# Designing a minibinder against a peptidase inhibitor family I36 protein

The target is an Actinomycetes protein of peptidase inhibitor family I36, possibly a single domain of it.

Target sequence: MTSRLRSALLAVGMSVTAALTPAGVAHADRASTAGAIGSCPSGYLCLYTGTDFAGDQFTVTSLVPNGTCVSLVDHGWGDRAHSAVNTHNSGAAMFMNDGCLGGPYQVPANSSLASFGGFTPRSVWVPRAW

Starting design, a minibinder of 64 residues: QLFFDDVDELSDEEVIEIIIELLRQNKGETAESYAGMSDEEIVRFFRDFPGFAREVLKKLLEEQ

The two are predicted to dock like this:
Amino acid sequence: MTSRLRSALLAVGMSVTAALTPAGVAHADRASTAGAIGSCPSGYLCLYTGTDFAGDQFTVTSLVPNGTCVSLVDHGWGDRAHSAVNTHNSGAAMFMNDGCLGGPYQVPANSSLASFGGFTPRSVWVPRAW
Amino acid sequence: QLFFDDVDELSDEEVIEIIIELLRQNKGETAESYAGMSDEEIVRFFRDFPGFAREVLKKLLEEQ
């Protein structure tokens, strides 16, 4: 049985090379390198598709001083992350719904979460360094 | 009444107090997203995330 039916009537105008352009209030990037904690740039929240920082990596930070809500769904990363590293001096938060909605799951400053249990995020709140 | 433009003038504590009031009154998507948290948990979270608290307050005001 099919799990869900695509409703993609119109291919959105976005190119399949999306991930190459940074957003205006956030800087985000994708990488395929299996991530150790050391692969997370300083001042970023890094998300990994596997537990224990394995798999593909998504890195993100805020370009504005108060922090920014970033949609993982808009970057093709909704419900994909299963571990995280936060190299920022302030906490980040992950959310089960897009738009930074749904019970917050925190990634404390300068810390990592090797597993989220059954939680998978669709959006994050990230601080700007400094 | 609070207006959208006034949120940045509030202290961190005032923002949190108003959030708690609006979460009990509002029925929108934002209020539902905190339904599983106690008031103490909400206060503790937003004290660590003052910028996000202001964004949440703005969303709650829009949803009234």

The site combines a strand surface, formed by target A92, A93, F95, Q106 and W125, with loop residues that include G91 and the stretch from C100 to P104. At the start, binder F45, F49, F52 and E55 face the strands, while binder E29, S33 and M37 lie along that stretch. Below, residues numbered above 64 always belong to the target, and the rest to the binder.

All structures here are computational predictions, and each outcome is calculated from the modelled interface rather than measured. Every candidate is made from the current lead and compared with it, beginning with the starting design.

## 1. F to I at position 52

Binder F52, in helix 3, rests against target F95, C100 and W125. Its mutation to isoleucine is predicted to weaken binding. I52 still meets both aromatic residues but no longer reaches C100, and contacts rearrange along the binder loop. Isoleucine is hydrophobic too, so the likely problem is shape: a short, branched side chain covers this patch less well than a flat ring.

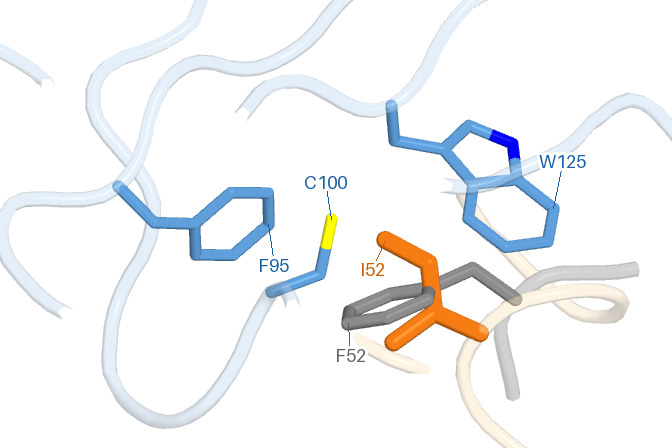
F to I at position 52, with the old side chain in gray, the new one in orange, and target F95, C100 and W125 in blue. Dashes in these pictures mark polar contacts in a single prediction; the text counts only contacts that most of the models share.

## 2. T to F at position 30

This candidate puts phenylalanine in place of T30, a binder loop residue that only grazes target L101. Predicted affinity rises. F30 lies against L101, while binder S33 trades its L101 contact for a hydrogen bond to the G102 backbone, and K59 loses its bond to the G99 backbone. A larger, more hydrophobic residue probably suits the leucine's surroundings better than small, polar threonine. This candidate becomes the current lead.

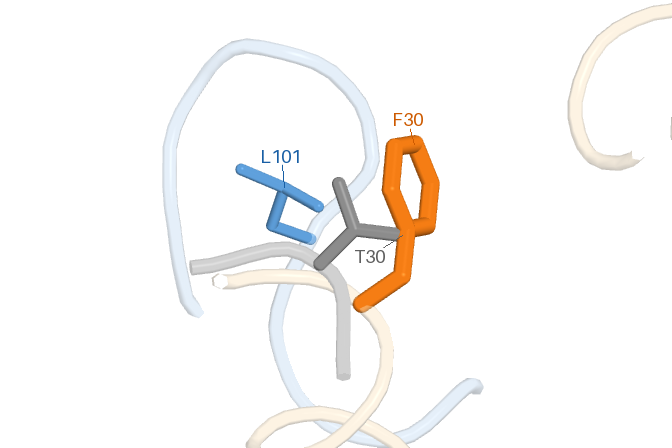
T to F at position 30, beside target L101.

## 3. F to I at position 45 and F to Y at position 52

Two binder rings change together. F45, in helix 2, covers target A93, P104 and Q106, and F52 meets F95, C100 and W125. The result is a poorer predicted binder.

The pose shifts, and I45 retains only P104. Y52 keeps the old partners and adds a hydrogen bond to the C100 backbone. Lost coverage at position 45 may outweigh that bond, although the two effects cannot be separated.

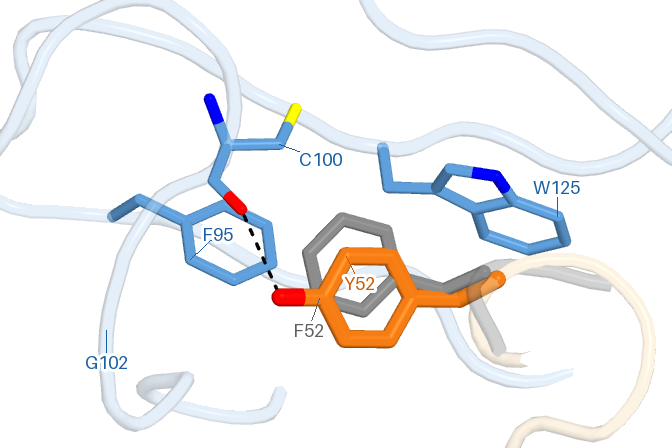
F to Y at position 52, with the old binder laid onto the new pose, near target F95, C100, G102 and W125.

## 4. I to V at position 42

Binder I42, in helix 2, has no stable contact with the target, and valine shortens it by one carbon. The predicted loss is large. V42 also stays off the target, while binder Y34 gains contact with G102 and a hydrogen bond to the C100 backbone, and E29 leaves L101. These changes do not readily explain so large an effect. Perhaps I42 supports the binder's own packing.

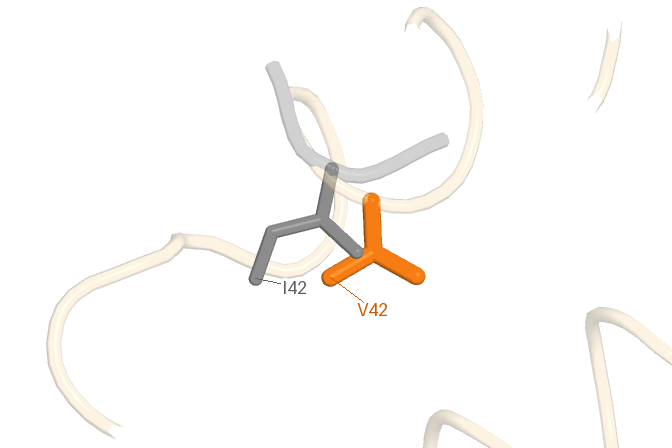
I to V at position 42, with no target residue close enough to be drawn.

## 5. F to Y at position 45

Tyrosine adds a hydroxyl to the binder ring that covers target A93, P104 and Q106. Predicted affinity falls sharply. The binder can no longer be placed with confidence, so its new contacts are uncertain. One plausible reading is that this spot offers the hydroxyl neither room nor a hydrogen-bonding partner.

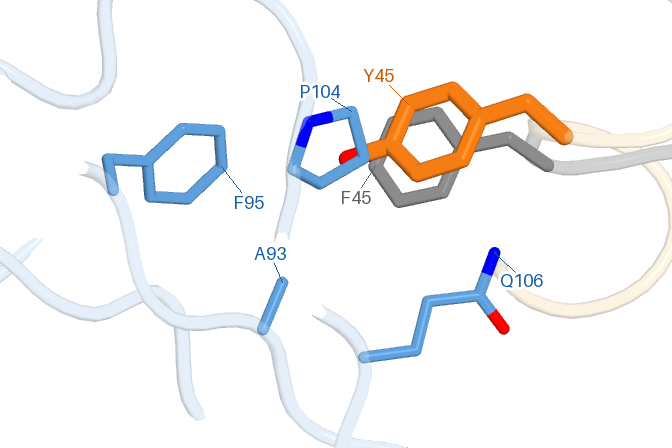
F to Y at position 45, with target A93, F95, P104 and Q106.

## 6. F to I at position 49

Isoleucine replaces binder F49, which extends from the loop between helices 2 and 3 across target G91, A92, A93, Q106 and W125. Predicted binding is greatly reduced.

I49 reaches only G91 and A92. In the shifted pose, binder D48 forms a backbone-to-backbone hydrogen bond with G91 and also bonds to Q106. These gains apparently cannot replace a ring broad enough to span from the small residues to W125.

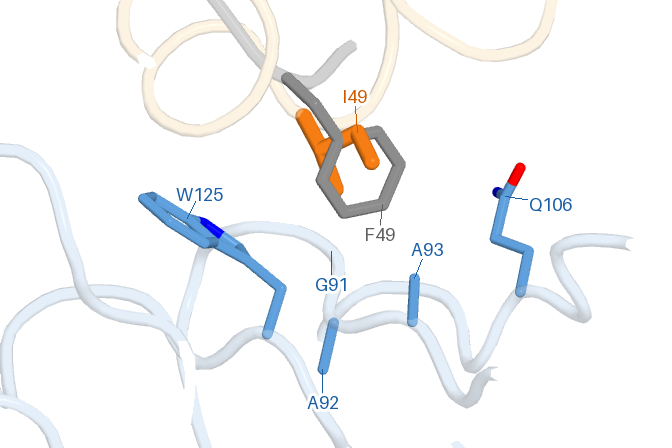
F to I at position 49, among target G91, A92, A93, Q106 and W125.

## 7. S to I at position 33 and F to M at position 52

In the current lead, loop residue S33 hydrogen-bonds to the backbone of target G102, and its own backbone bonds with that of G103. Binder F52 sits against F95, C100 and W125. Together, the mutations are predicted to weaken binding considerably.

I33 touches L101 but loses the hydrogen bonds, M52 misses C100, and binder F45 exchanges Q106 for F95. Either the loss of serine's bonding or the swap of a rigid ring for a flexible chain could be responsible.

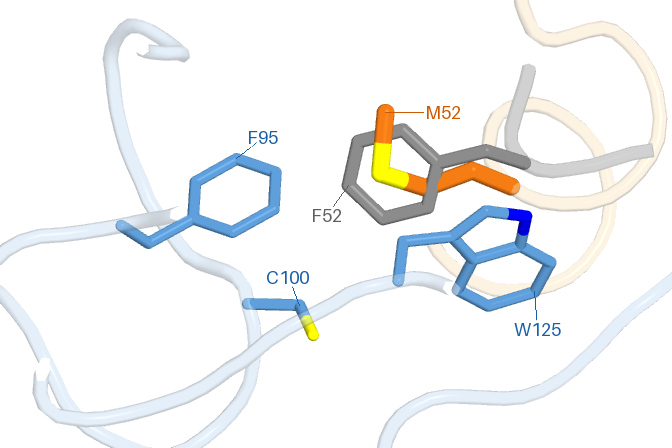
F to M at position 52, with target F95, C100 and W125.

## 8. E to V at position 55

Binder E55, in helix 3, leans on target W125. Changing it to valine brings a predicted loss. V55 still touches W125, though binder Y34 loses P104, so the local contacts give no clear explanation. Glutamate's longer chain may lie better along the tryptophan, and valine is generally less favorable in a helix.

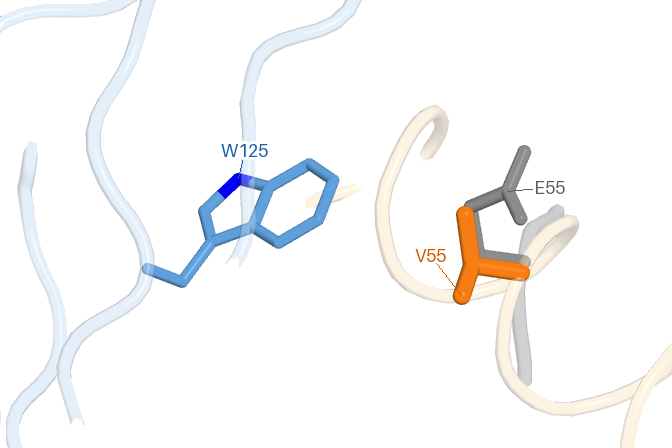
E to V at position 55, next to target W125.

## 9. F to T at positions 30 and 49

Threonine replaces both binder F30, which contacts target L101, and F49, which spans G91, A92, A93, Q106 and W125. This is a far poorer predicted binder.

T30 only brushes L101, and the bond from binder K59 to G99 returns, undoing candidate 2. T49 keeps just G91 and W125. Because the loss exceeds the earlier gain at position 30, reduced coverage at position 49 probably contributes.

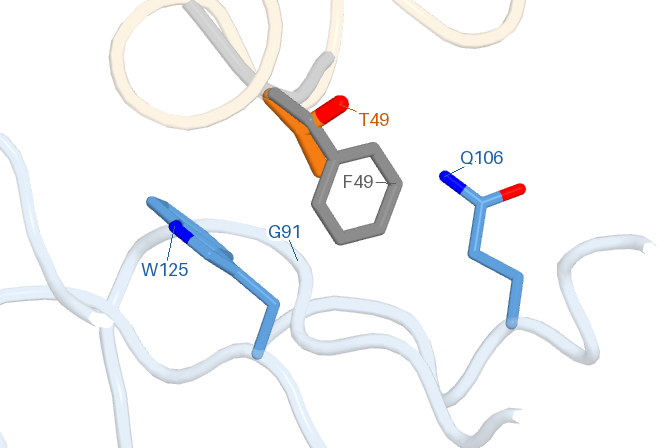
F to T at position 49, with the old binder laid onto the new pose, near target G91, Q106 and W125.

## 10. F to W at position 52

Here the binder ring facing target F95, C100 and W125 is enlarged to tryptophan. Predicted affinity drops steeply, and no reliable binding arrangement emerges. The indole may be too bulky for this space. Since the smaller isoleucine also loses ground, the patch seems to select for phenylalanine's particular size and shape.

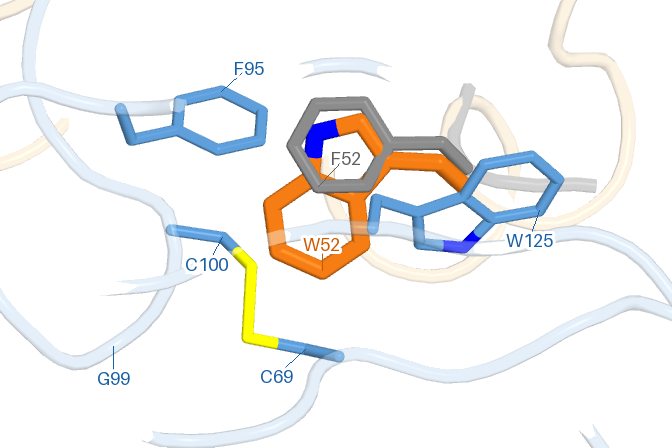
F to W at position 52, with target C69, F95, G99, C100 and W125.

## 11. S to Y at position 33

Binder S33, hydrogen-bonded to the target backbone at G102 and G103, becomes tyrosine. A large predicted loss follows. Y33 lies against N97, L101 and G102 without those bonds. The binder also moves, with E29 leaving L101 and Y34 leaving P104. A small residue probably lets the two loops approach closely enough for backbone bonding, which a bulky ring would obstruct.

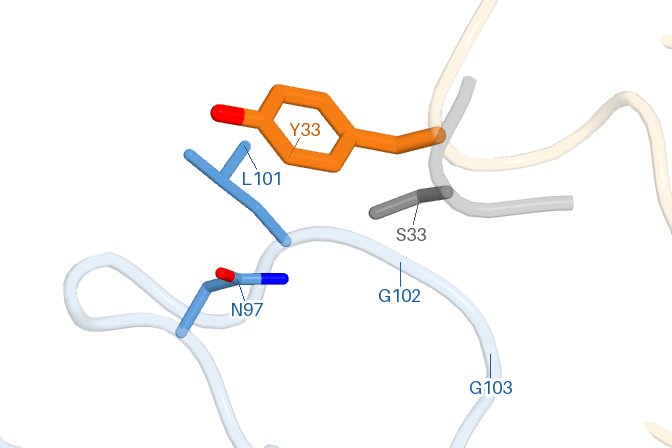
S to Y at position 33, beside target N97, L101, G102 and G103.

## 12. F to E at position 45

Glutamate takes the place of binder F45 over target A93, P104 and Q106. The mutation is predicted to weaken binding greatly, and the pose is too uncertain for contacts to be assigned. Burying a charge against alanine and proline is likely to be costly. Together with candidate 5, this suggests that position 45 needs a nonpolar side chain.

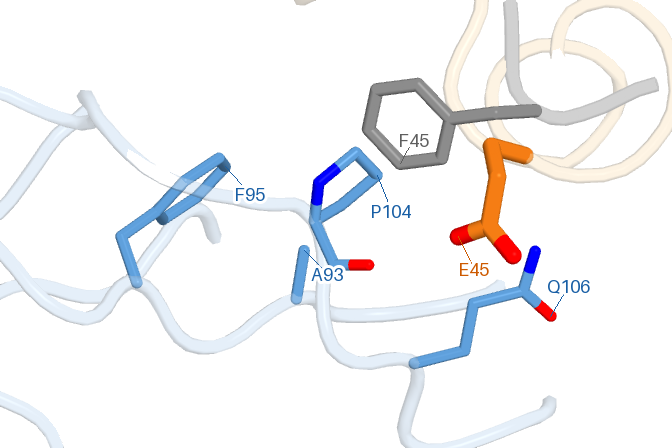
F to E at position 45, with target A93, F95, P104 and Q106.

## 13. M to A at position 37

Binder loop residue M37, which reaches target P104, is trimmed to alanine. Predicted binding is much reduced. A37 makes no lasting contact with the target, and nearby binder Y34 also loses P104. Methionine's long nonpolar chain probably both covers the proline and helps hold its neighbor in place.

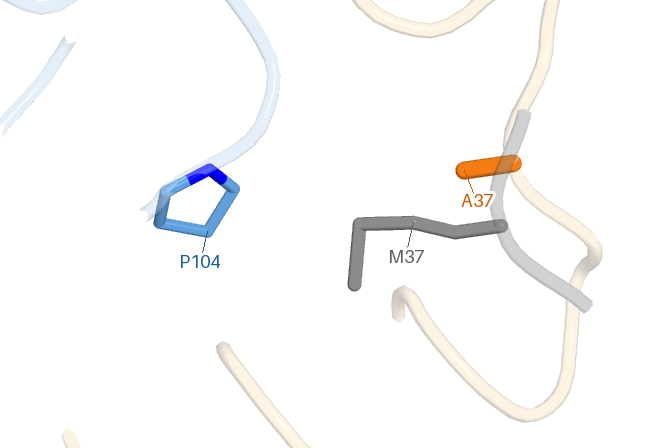
M to A at position 37, near target P104.

## 14. F to Y at position 30 and Y to F at position 34

In the binder loop, F30 contacts target L101 and Y34 contacts P104. The first gains a hydroxyl and the second loses one. Predicted binding is improved.

Y30 stays on L101, binder S33 now touches L101 too, and F34 only skims P104. The rings may let the loop settle more favorably, but the contacts offer little explanation, and neither mutation can be credited alone. Both are carried forward in the current lead.

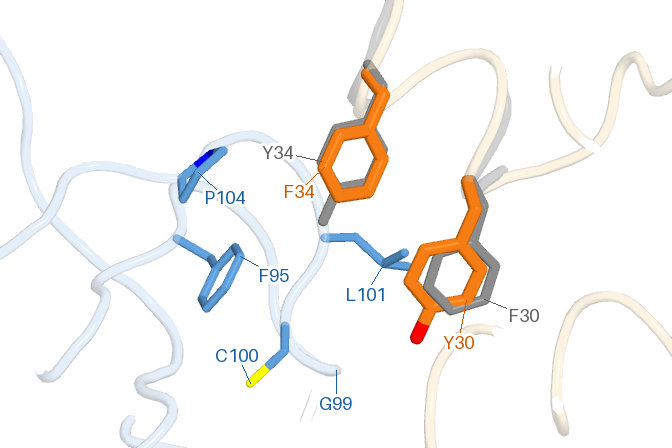
F to Y at position 30 and Y to F at position 34, with target F95, G99, C100, L101 and P104.

## 15. E to V at position 29 and F to Q at position 52

This pair alters binder loop residue E29, which lies against target L101, and F52, which meets F95, C100 and W125. Predicted affinity falls a long way, and the binder's placement becomes doubtful. A polar amide in the hydrophobic patch is the likelier cause, given the other results at position 52, but the valine may contribute.

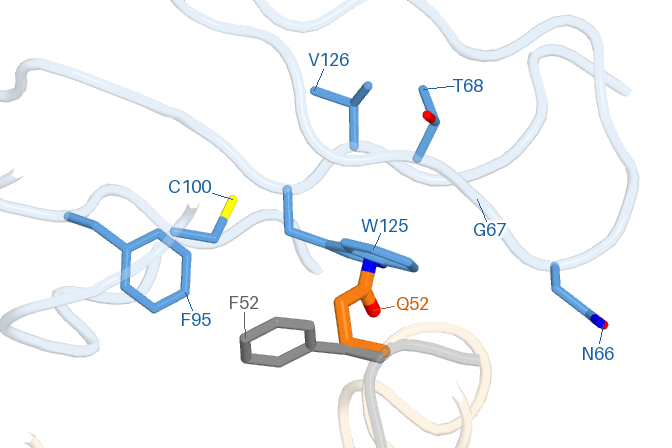
F to Q at position 52, with the candidate laid onto the earlier design's pose, near target residues including N66, F95, C100 and W125.

## 16. S to R at position 33 and D to F at position 48

Binder S33 now touches target L101 and hydrogen-bonds to the G102 backbone, while D48, in helix 2, has no persistent target contact. Mutating both gives a much poorer predicted binder, with no trustworthy pose. Arginine may crowd the closely paired loops, in keeping with the other large residues at position 33. The effect of F48 alone is unknown.

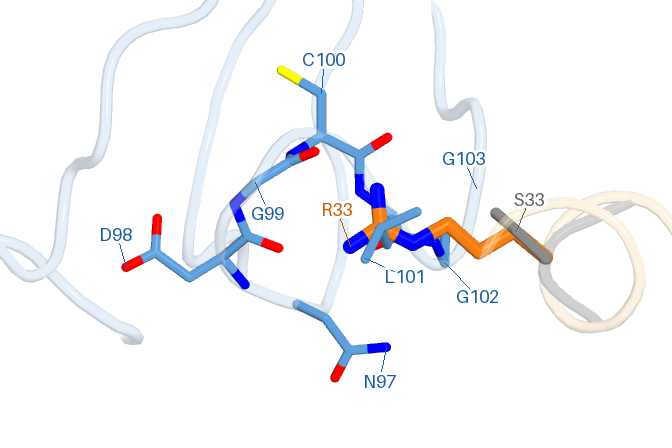
S to R at position 33, with the candidate laid onto the earlier design's pose, along target N97 through G103.

## 17. Y to I at position 30 and D to T at position 39

Binder Y30 rests on target L101, whereas D39, in helix 2, makes no regular contact with the target. With both mutations, predicted binding is essentially unchanged, and the current lead is kept.

I30 scarcely reaches L101, and T39 stays off the target. A ring at position 30 may be dispensable if the residue remains fairly large and hydrophobic, unless T39 is offsetting a loss.

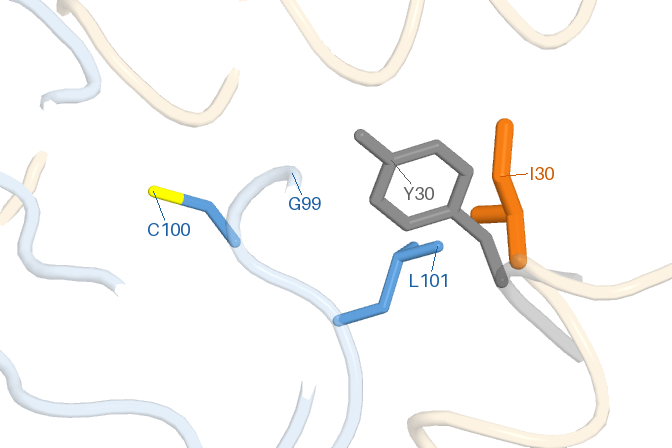
Y to I at position 30, with target G99, C100 and L101.

## 18. L to Y at position 22

Tyrosine replaces binder L22, a helix 1 residue without a stable target contact. Predicted affinity stays about the same. Y22 does not engage the target either, which probably explains why the extra bulk matters little. The mutation is not carried forward.

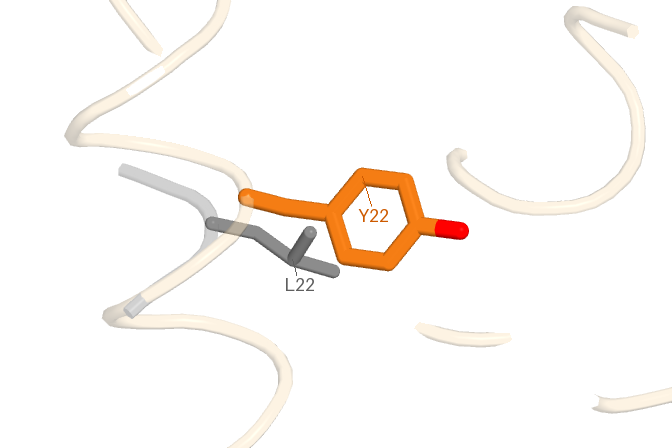
L to Y at position 22, with no target residue near enough to be shown.

## 19. E to I at position 29 and E to A at position 62

Two binder glutamates change: E29, against target L101, and E62, in helix 3 with no consistent target contact. The pair is predicted to strengthen binding.

I29 keeps the L101 contact, and A62 stays off the target. Binder S33 moves its packing from L101 to G102 and regains the backbone bond with G103, while F34 settles onto P104. Isoleucine may be a better neighbor for leucine than charged glutamate, though its effect cannot be separated from that of A62. Both mutations are kept.

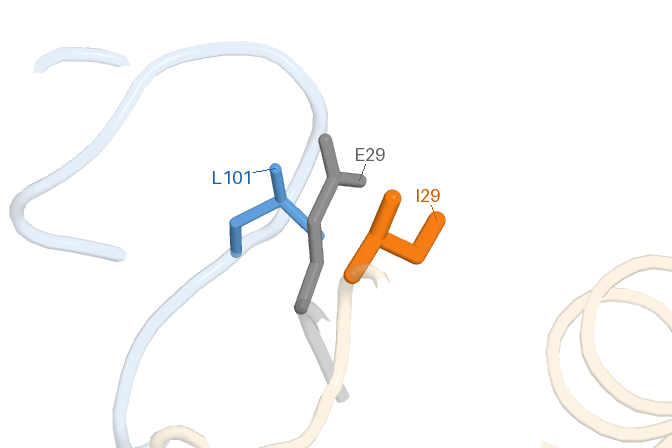
E to I at position 29, beside target L101.

## The final design

Candidate 19 is the best design overall and a far better predicted binder than the start. It carries E to I at position 29, T to Y at position 30, Y to F at position 34 and E to A at position 62, and its interface is modelled with confidence.

Final sequence: QLFFDDVDELSDEEVIEIIIELLRQNKGIYAESFAGMSDEEIVRFFRDFPGFAREVLKKLLAEQ

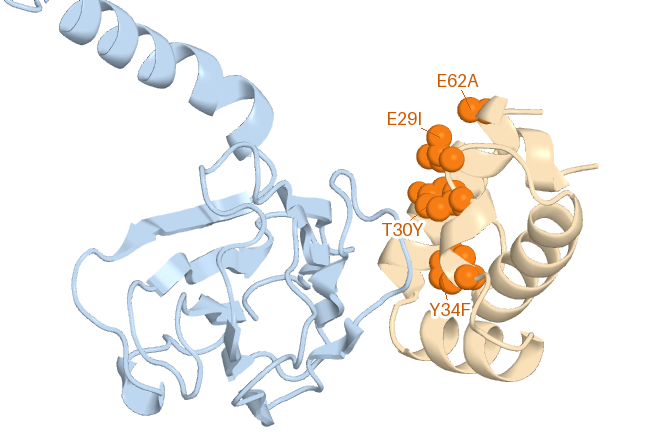
The final complex, with the target in pale blue, the binder in pale orange and side chains that differ from the start as orange spheres.

## What this target wants from a binder

The predictions favor three binder phenylalanines on the strand surface: F45 over target A93, P104 and Q106; F49 across G91, A92, A93, Q106 and W125; and F52 against F95, C100 and W125. Every candidate that replaces one is a poorer predicted binder. Beside W125, glutamate is preferred to valine at position 55.

Along the target loop, they favor sizeable side chains with nonpolar surface near L101, such as binder I29 and Y30. They also favor a small serine at position 33, bonding to the backbone of G102 and G103, and a long M37 on P104, joined there by F34. Every predicted gain includes a mutation in this binder loop.

The changes to avoid are polar groups at position 45, smaller residues at 37 and 49, departures from phenylalanine's shape at 52, and bulk at 33. Binder I42 is also worth preserving: it makes no stable target contact, yet shortening it brings a large predicted loss.